# Designing a minibinder for a fungal Kre9/Knh1-like domain

How can helices grip a surface of strands and loops, where nonpolar side chains lie beside exposed backbone groups? A binder must cover the greasy parts without leaving polar atoms buried and unpaired. Our target is a yeast cell wall synthesis Kre9/Knh1-like N-terminal domain-containing protein from Polyporales. All structures and binding effects here are computed, not measured.

Target sequence: MRSVAALLTFAVSAFAYSVTEPSNPTVWTNGDSTEVVSWTKVVTDPANFTIVLVNQHVDPPTQQVLATLVDGSMGSVAVIAPRAVAGQRYQVNLVQDAQHLDSILAQSGEFTITN

Starting binder, 72 residues: DEEEALAIVEATVEILADNVEYYKERGFTPKKRRALIRFFRAQAESFRRAGMSPRALRRFAELFAELMRELQ

Structure prediction before any mutation:
């Protein structure tokens, strides 16, 4: 049965950017100077991305660019701590570029921003 | 292309500019100043590794220097 072998081959090549920080237990504090964003990548991922802080669970939904044209091979970057309304269910998106914020390469787990 | 590179520089400077205005209102500390410098250096290195032209990199440095002078 060739279909099983094809599925395994496709699954191996399906690895992609994964945000490792922030994650569900992460808490960002509005008083901090910087926060850290970290990720893993595979060789077939795009070389660069833009980092966007989002919250689709408030009205109106929010989005805020934290860094542009980030080199994915760096594995992590310190961003300026955003000015955000304290709340839950924030996420970080790695997006293809600042002009296409819906072209999401990876999305973090939900996390909290506090005062 | 160069036009896209300059747009990226301007978007990044806008992030920095928002923080400069916030700090001017709430008090600027050496820790906050170092954070801005660290962010600038990290972004400049990322731009360089991505192949951004020397002209766009100089524009980024010029705009950053202007912002840092506003904190004087």
């Amino acid at each position: 049965m060739r279909s099983v072998a094809a599925l395994l081959t496709f699954a191996v090549s399906a690895f992609a950017y994964s945000v490792t920080e922030p994650s569900n237990p992460t808490v960002w504090t509005n008083g901090d100077s910087t926060e850290v964003v970290s990720w893993t990548k595979v060789v077939t991922d795009p070389a660069n991305f833009t980092i966007v802080l989002v919250n689709q669970h408030v009205d109106p939904p929010t989005q805020q660019v934290l860094a542009t044209l980030v080199d994915g091979s760096m594995g992590s970057v310190a961003v300026i701590a955003p000015r955000a309304v304290a709340g839950q269910r924030y996420q970080v998106n790695l997006v293809q570029d600042a002009q296409h914020l819906d072209s999401i390469l990876a999305q973090s787990g939900e996390f909290t921003i506090t005062n | 292309d160069e036009e896209e590179a300059l747009a990226i520089v301007e978007a990044t400077v806008e992030i920095l500019a928002d923080n400069v205005e916030y700090y001017k209102e709430r008090g600027f500390t050496p820790k906050k100043r170092r954070a801005l410098i660290r962010f600038f250096r990290a972004q400049a290195e990322s731009f360089r590794r991505a192949g951004m032209s020397p002209r766009a990199l100089r524009r980024f440095a010029e705009l950053f220097a202007e912002l840092m002078r506003e904190l004087q």

The binder uses helices 1 and 2 to cover target residues including V65 to D71, V79 and I80. Each candidate is built on and compared with the reference, the best design so far.

## 1. D18->Y, K32->N and Q43->T

Binder D18 grazes target R83, while K32 and Q43 hydrogen-bond to the target backbone at G31 and T68. Versus the reference, this variant is probably a far weaker binder. No reliable pose emerges. Shorter side chains may miss the backbone, but the three effects cannot be separated.

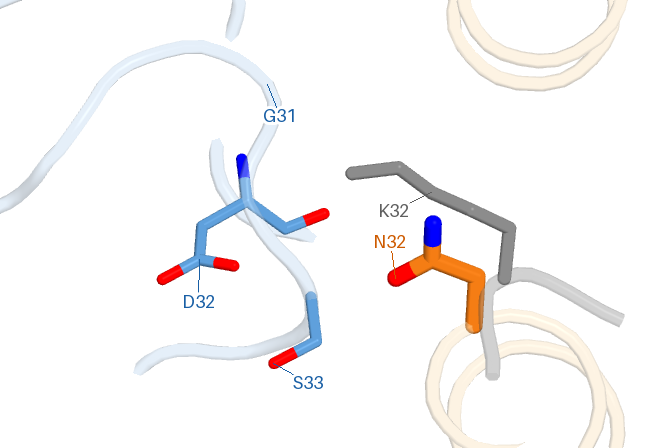
K32->N near target G31, D32 and S33, with the old side chain gray, the new orange and target residues blue. Dashes in these pictures mark polar contacts in a single prediction; the text goes by what most predictions agree on, which may be fewer bonds.

## 2. S46->Y and A50->Q

In helix 2, S46 hydrogen-bonds to the backbone of target L69 and D71, and A50 rests on L69. With these mutations, the binder plausibly binds much worse. Again the pose is uncertain; two larger side chains may crowd this loop.

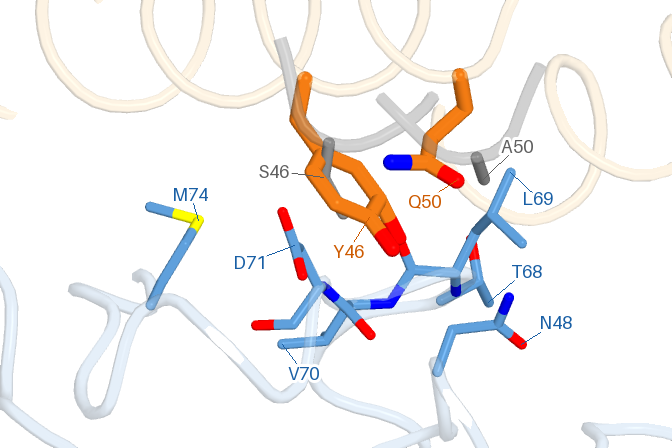
S46->Y and A50->Q near target N48, T68 to D71, and M74.

## 3. L63->K

L63, in helix 3, makes no lasting target contact. The mutant should bind more avidly than the reference, and it becomes the new reference. Lysine also stays off the target, and binder K31 loses its packing on target S33, so contacts do not explain the gain.

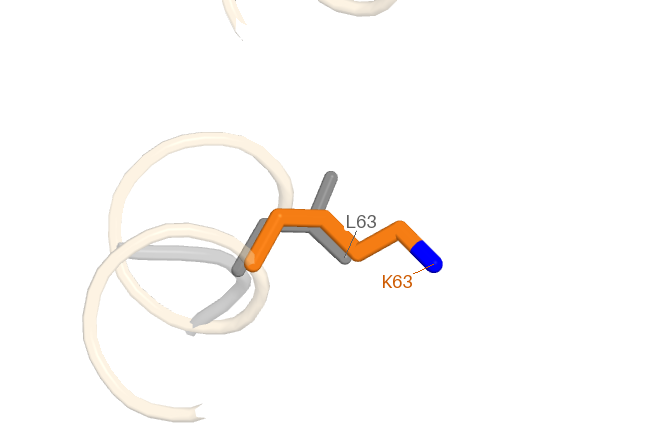
L63->K, with no target residue close enough to draw.

## 4. A7->R and A42->Q

A7 in helix 1 brushes target Q99, and A42 in helix 2 brushes target V77. This variant is probably a far stronger binder, and both mutations carry forward.

R7 remains peripheral, but Q42 packs on target V77 and A78 and hydrogen-bonds to the A78 backbone. An amide suits exposed strand backbone, making Q42 the likelier, though unproven, contributor. Meanwhile, binder D18 trades its salt bridge with target R83 for a backbone hydrogen bond.

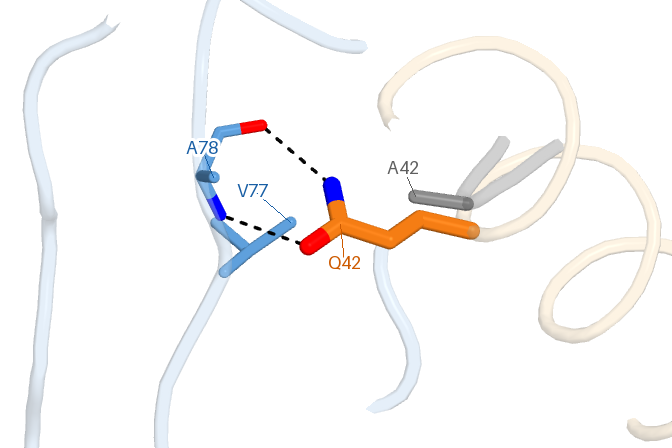
A42->Q beside target V77 and A78.

## 5. D18->N and A50->N

D18 has that backbone bond with target R83, and A50 sits against target L69. With both asparagines, the binder plausibly binds about the same, so the reference stays. Both contacts survive, and N50 adds packing and a hydrogen bond to target N48. Extra contacts need not improve a prediction.

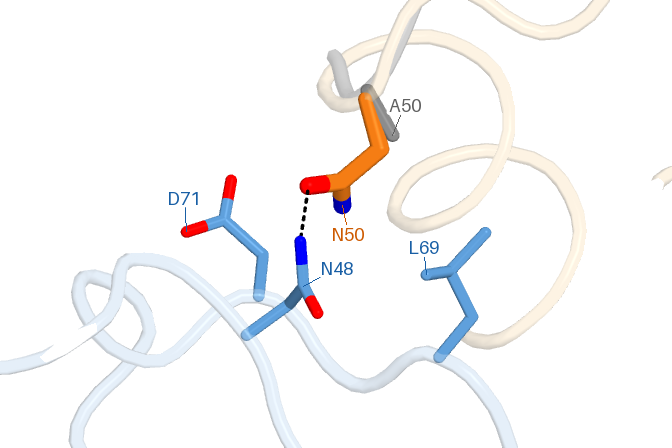
A50->N near target N48, L69 and D71.

## 6. A11->N and R38->H

A11 in helix 1 skims target T68, while R38 in helix 2 lies against target A78. The mutant should bind less avidly than the reference. N11 only grazes target T68 and A98, and H38 scarcely reaches A78. Losing arginine's long packing surface may be the cost.

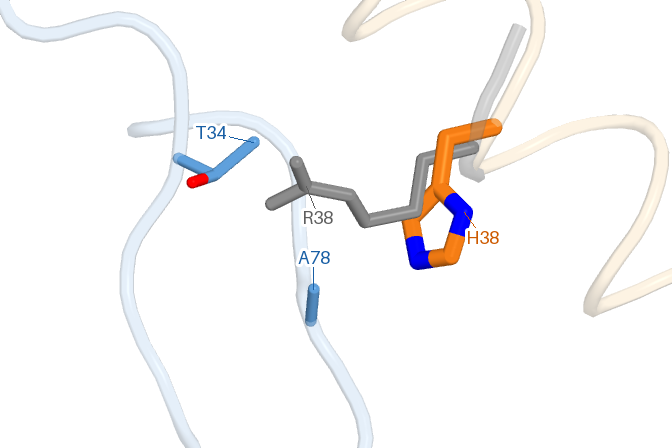
R38->H near target T34 and A78.

## 7. E4->T

E4, early in helix 1, has no persistent target partner. The variant is probably an equally good binder and is not adopted. Threonine finds no partner either, suggesting that this charge matters little.

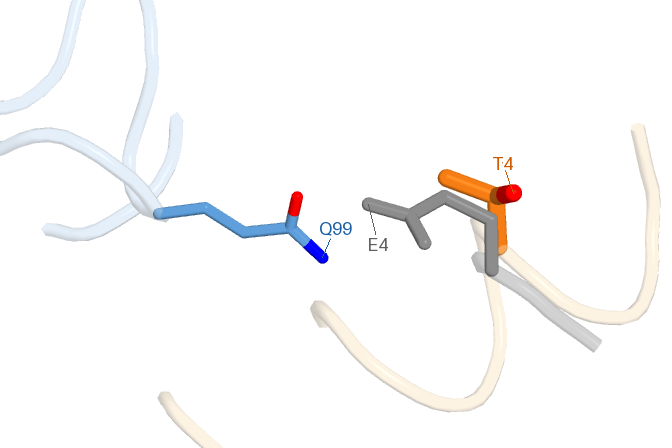
E4->T near target Q99.

## 8. L6->E and F47->W

L6 has no steady target contact, whereas F47 packs against target L69. With this pair, the binder plausibly binds far worse. E6 stays off the target, while W47 keeps the packing and hydrogen-bonds to the target T68 backbone. The larger ring may strain the fit, or losing leucine may destabilize the binder.

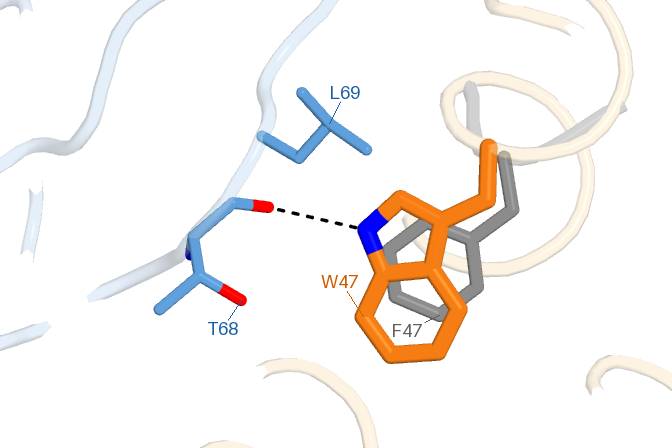
F47->W beside target T68 and L69.

## 9. M52->V

M52, in a binder loop, lightly touches target L69. The mutant should bind much less avidly than the reference. Valine touches L69 just as lightly, leaving the loss unexplained by contacts; its branched shape might disturb the loop.

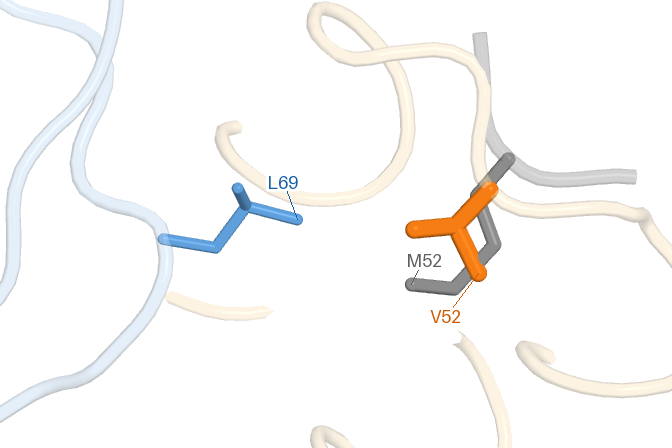
M52->V near target L69.

## 10. Q43->I and A50->L

Q43 hydrogen-bonds to the target T68 backbone, and A50 contacts target L69. This variant is probably the weaker binder. L50 packs on target N48, L69 and D71, but I43 only skims its neighbors and cannot form the hydrogen bond. Added nonpolar surface may not repay that loss.

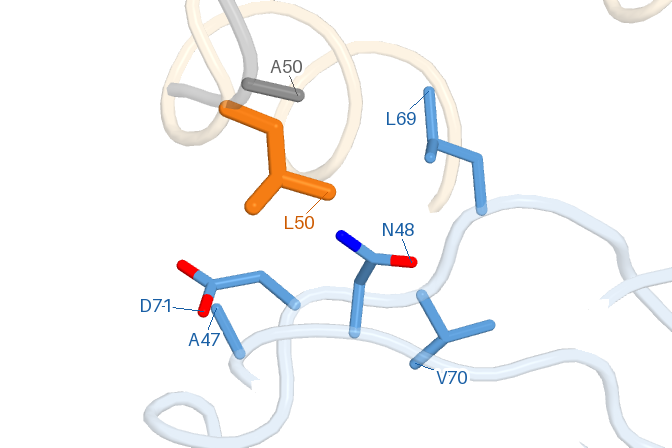
A50->L among target A47, N48, L69, V70 and D71.

## 11. A11->H and S46->N

A11 grazes target T68; in the current reference, S46 packs on target V70 and bonds to the D71 backbone. With these mutations, the binder plausibly binds far worse. N46 retains both contacts, and H11 packs on target V65 and T68. Crowding is possible, though the contacts show no clear cause.

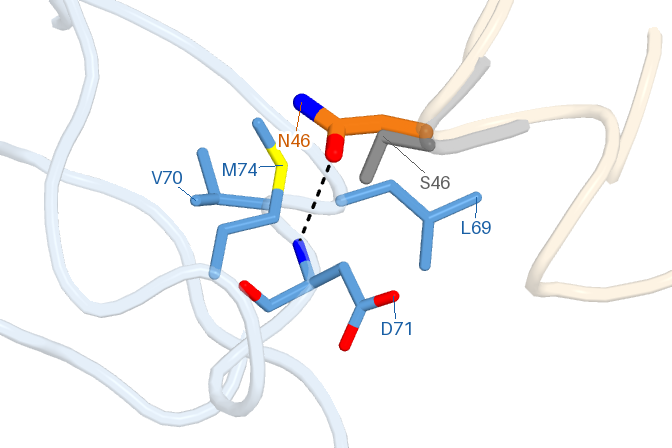
S46->N near target L69, V70, D71 and M74.

## 12. Y23->A and R49->Q

Y23 brushes target S33 and I80. R49 forms a salt bridge with target D71 and a hydrogen bond to S73. The mutant should bind less avidly than the reference. A23 loses contact, and neutral Q49 merely grazes D71. The missing charge pair is a likely cause, despite a new one between binder E25 and target R83.

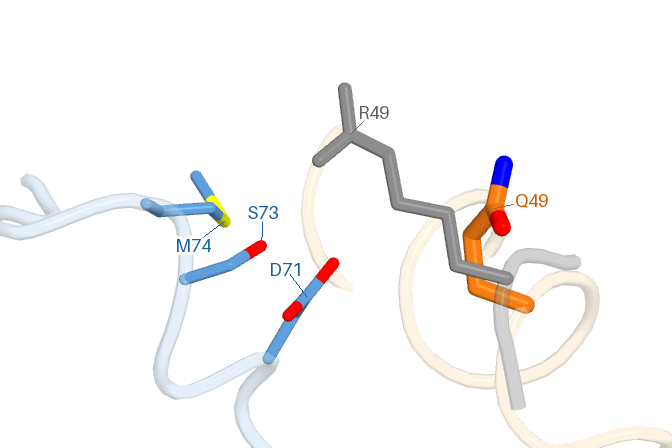
R49->Q near target D71, S73 and M74.

## 13. T12->V

T12 in helix 1 hydrogen-bonds to target T68. This variant is probably a much weaker binder. Valine still packs there, but the bond disappears, and binder A35 and F39 lose contact with target S33 and A67, respectively. Since valine essentially swaps a hydroxyl for a methyl, the hydroxyl appears to anchor the helix.

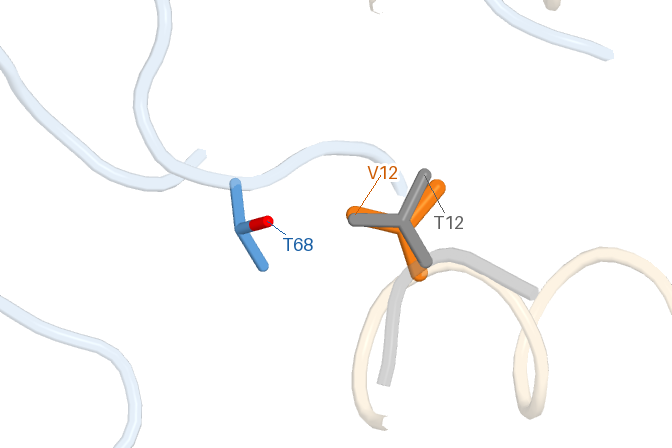
T12->V beside target T68.

## 14. N19->I

N19 in helix 1 packs on target I80 and hydrogen-bonds to R83. With isoleucine, the binder plausibly binds about the same, and the reference stands. I19 loses the bond but contacts target I80 and P82, while neighboring contacts shift. Nonpolar packing may offset the lost polar interaction.

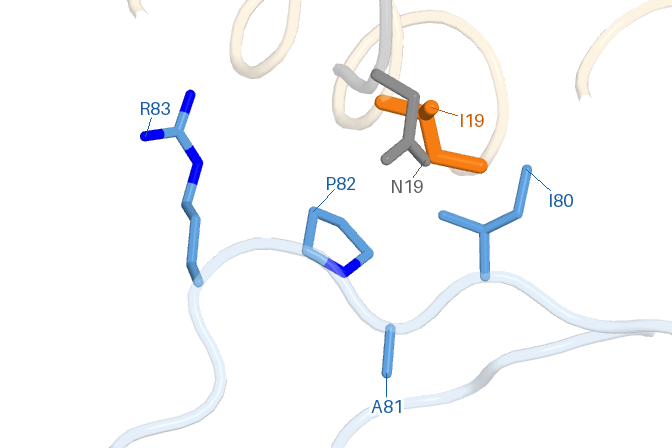
N19->I beside target I80, A81, P82 and R83.

## 15. A11->E, Q43->E and A50->N

A11 skims target T68, Q43 bonds to its backbone, and A50 rests on target L69. The mutant should bind more avidly than the reference, and all three mutations carry forward.

E11 hydrogen-bonds to target Q99, E43 preserves the T68 bond, and N50 bonds to target N48 while packing on L69. Binder F39 also reaches target L66. Well-placed polar partners may explain the gain, but no mutation is isolated, and N50 brought no net benefit in candidate 5.

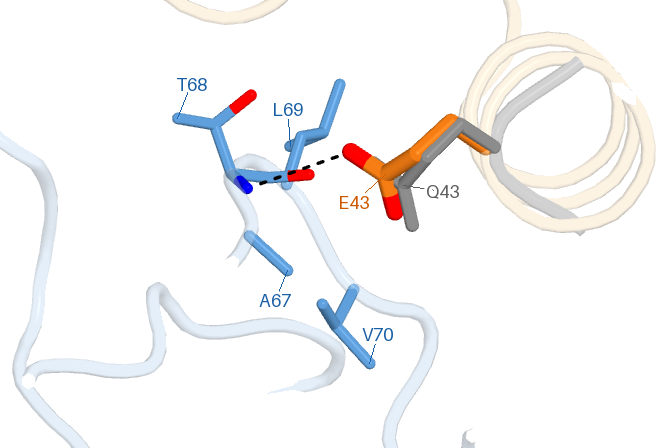
Q43->E beside target A67, T68, L69 and V70.

## 16. F39->Y

F39 in helix 2 packs on target L66, A67, V79 and I80. The variant is probably the weaker binder. Tyrosine keeps the last three contacts and hydrogen-bonds to the L66 backbone. Burying a hydroxyl in this nonpolar patch may cost more than the bond returns.

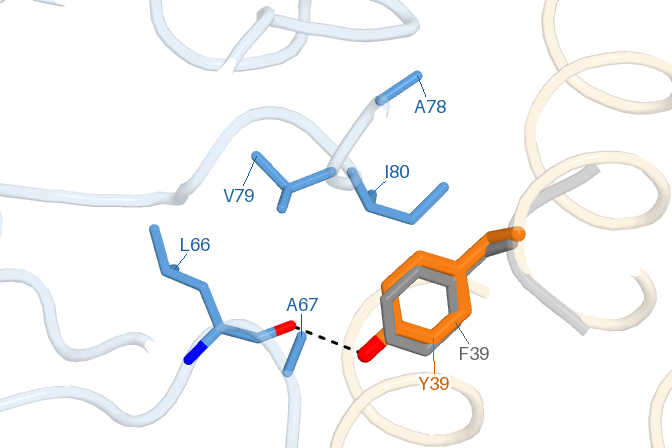
F39->Y among target L66, A67, A78, V79 and I80.

## 17. E11->A, Y22->Q and E43->W

E11 bonds to target Q99, Y22 packs on target R83, and E43 bonds to the target T68 backbone. With these mutations, the binder plausibly binds far worse. No dependable pose is found. Earlier references accommodate A11, so suspicion falls on tryptophan's bulk or the lost tyrosine.

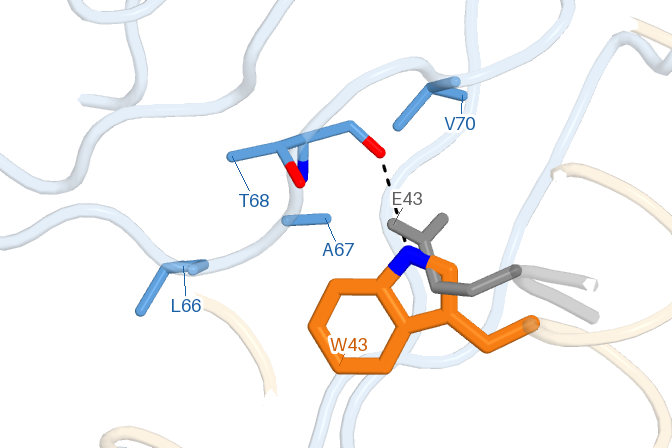
E43->W near target L66, A67, T68 and V70.

## What the target asks of a binder

Candidate 15 is the best overall, carrying A7->R, A11->E, A42->Q, Q43->E, A50->N and L63->K. It is predicted to bind far better than the start, with a confidently modelled interface.

Final sequence: DEEEALRIVEETVEILADNVEYYKERGFTPKKRRALIRFFRQEAESFRRNGMSPRALRRFAEKFAELMRELQ

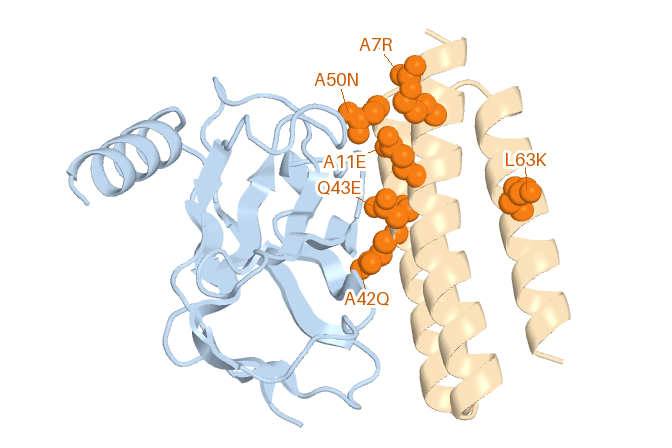
The final complex, with the target pale blue, the binder pale orange and side chains that differ from the start as orange spheres.

The predictions favor a nonpolar center: binder F39 on target L66, A67, V79 and I80, binder I15 on target V65 and L66, and binder I8 and F47 on target L69. Among the polar contacts, the T12 hydroxyl at target T68 has the clearest support.

Combined mutations more tentatively favor Q42 and glutamate or glutamine at 43 for bonding to target backbone, a small serine at 46, and R49 opposite target D71. E11 and N50 supply partners for target Q99 and N48. Binder positions 4 and 19 tolerate the substitutions tried, and lysine is favored at 63.

The predictions discourage valine at binder positions 12 and 52, tyrosine at 39 and, less certainly, larger side chains at 43, 46 and 47. Here, preserving a close fit appears to matter more than adding contacts.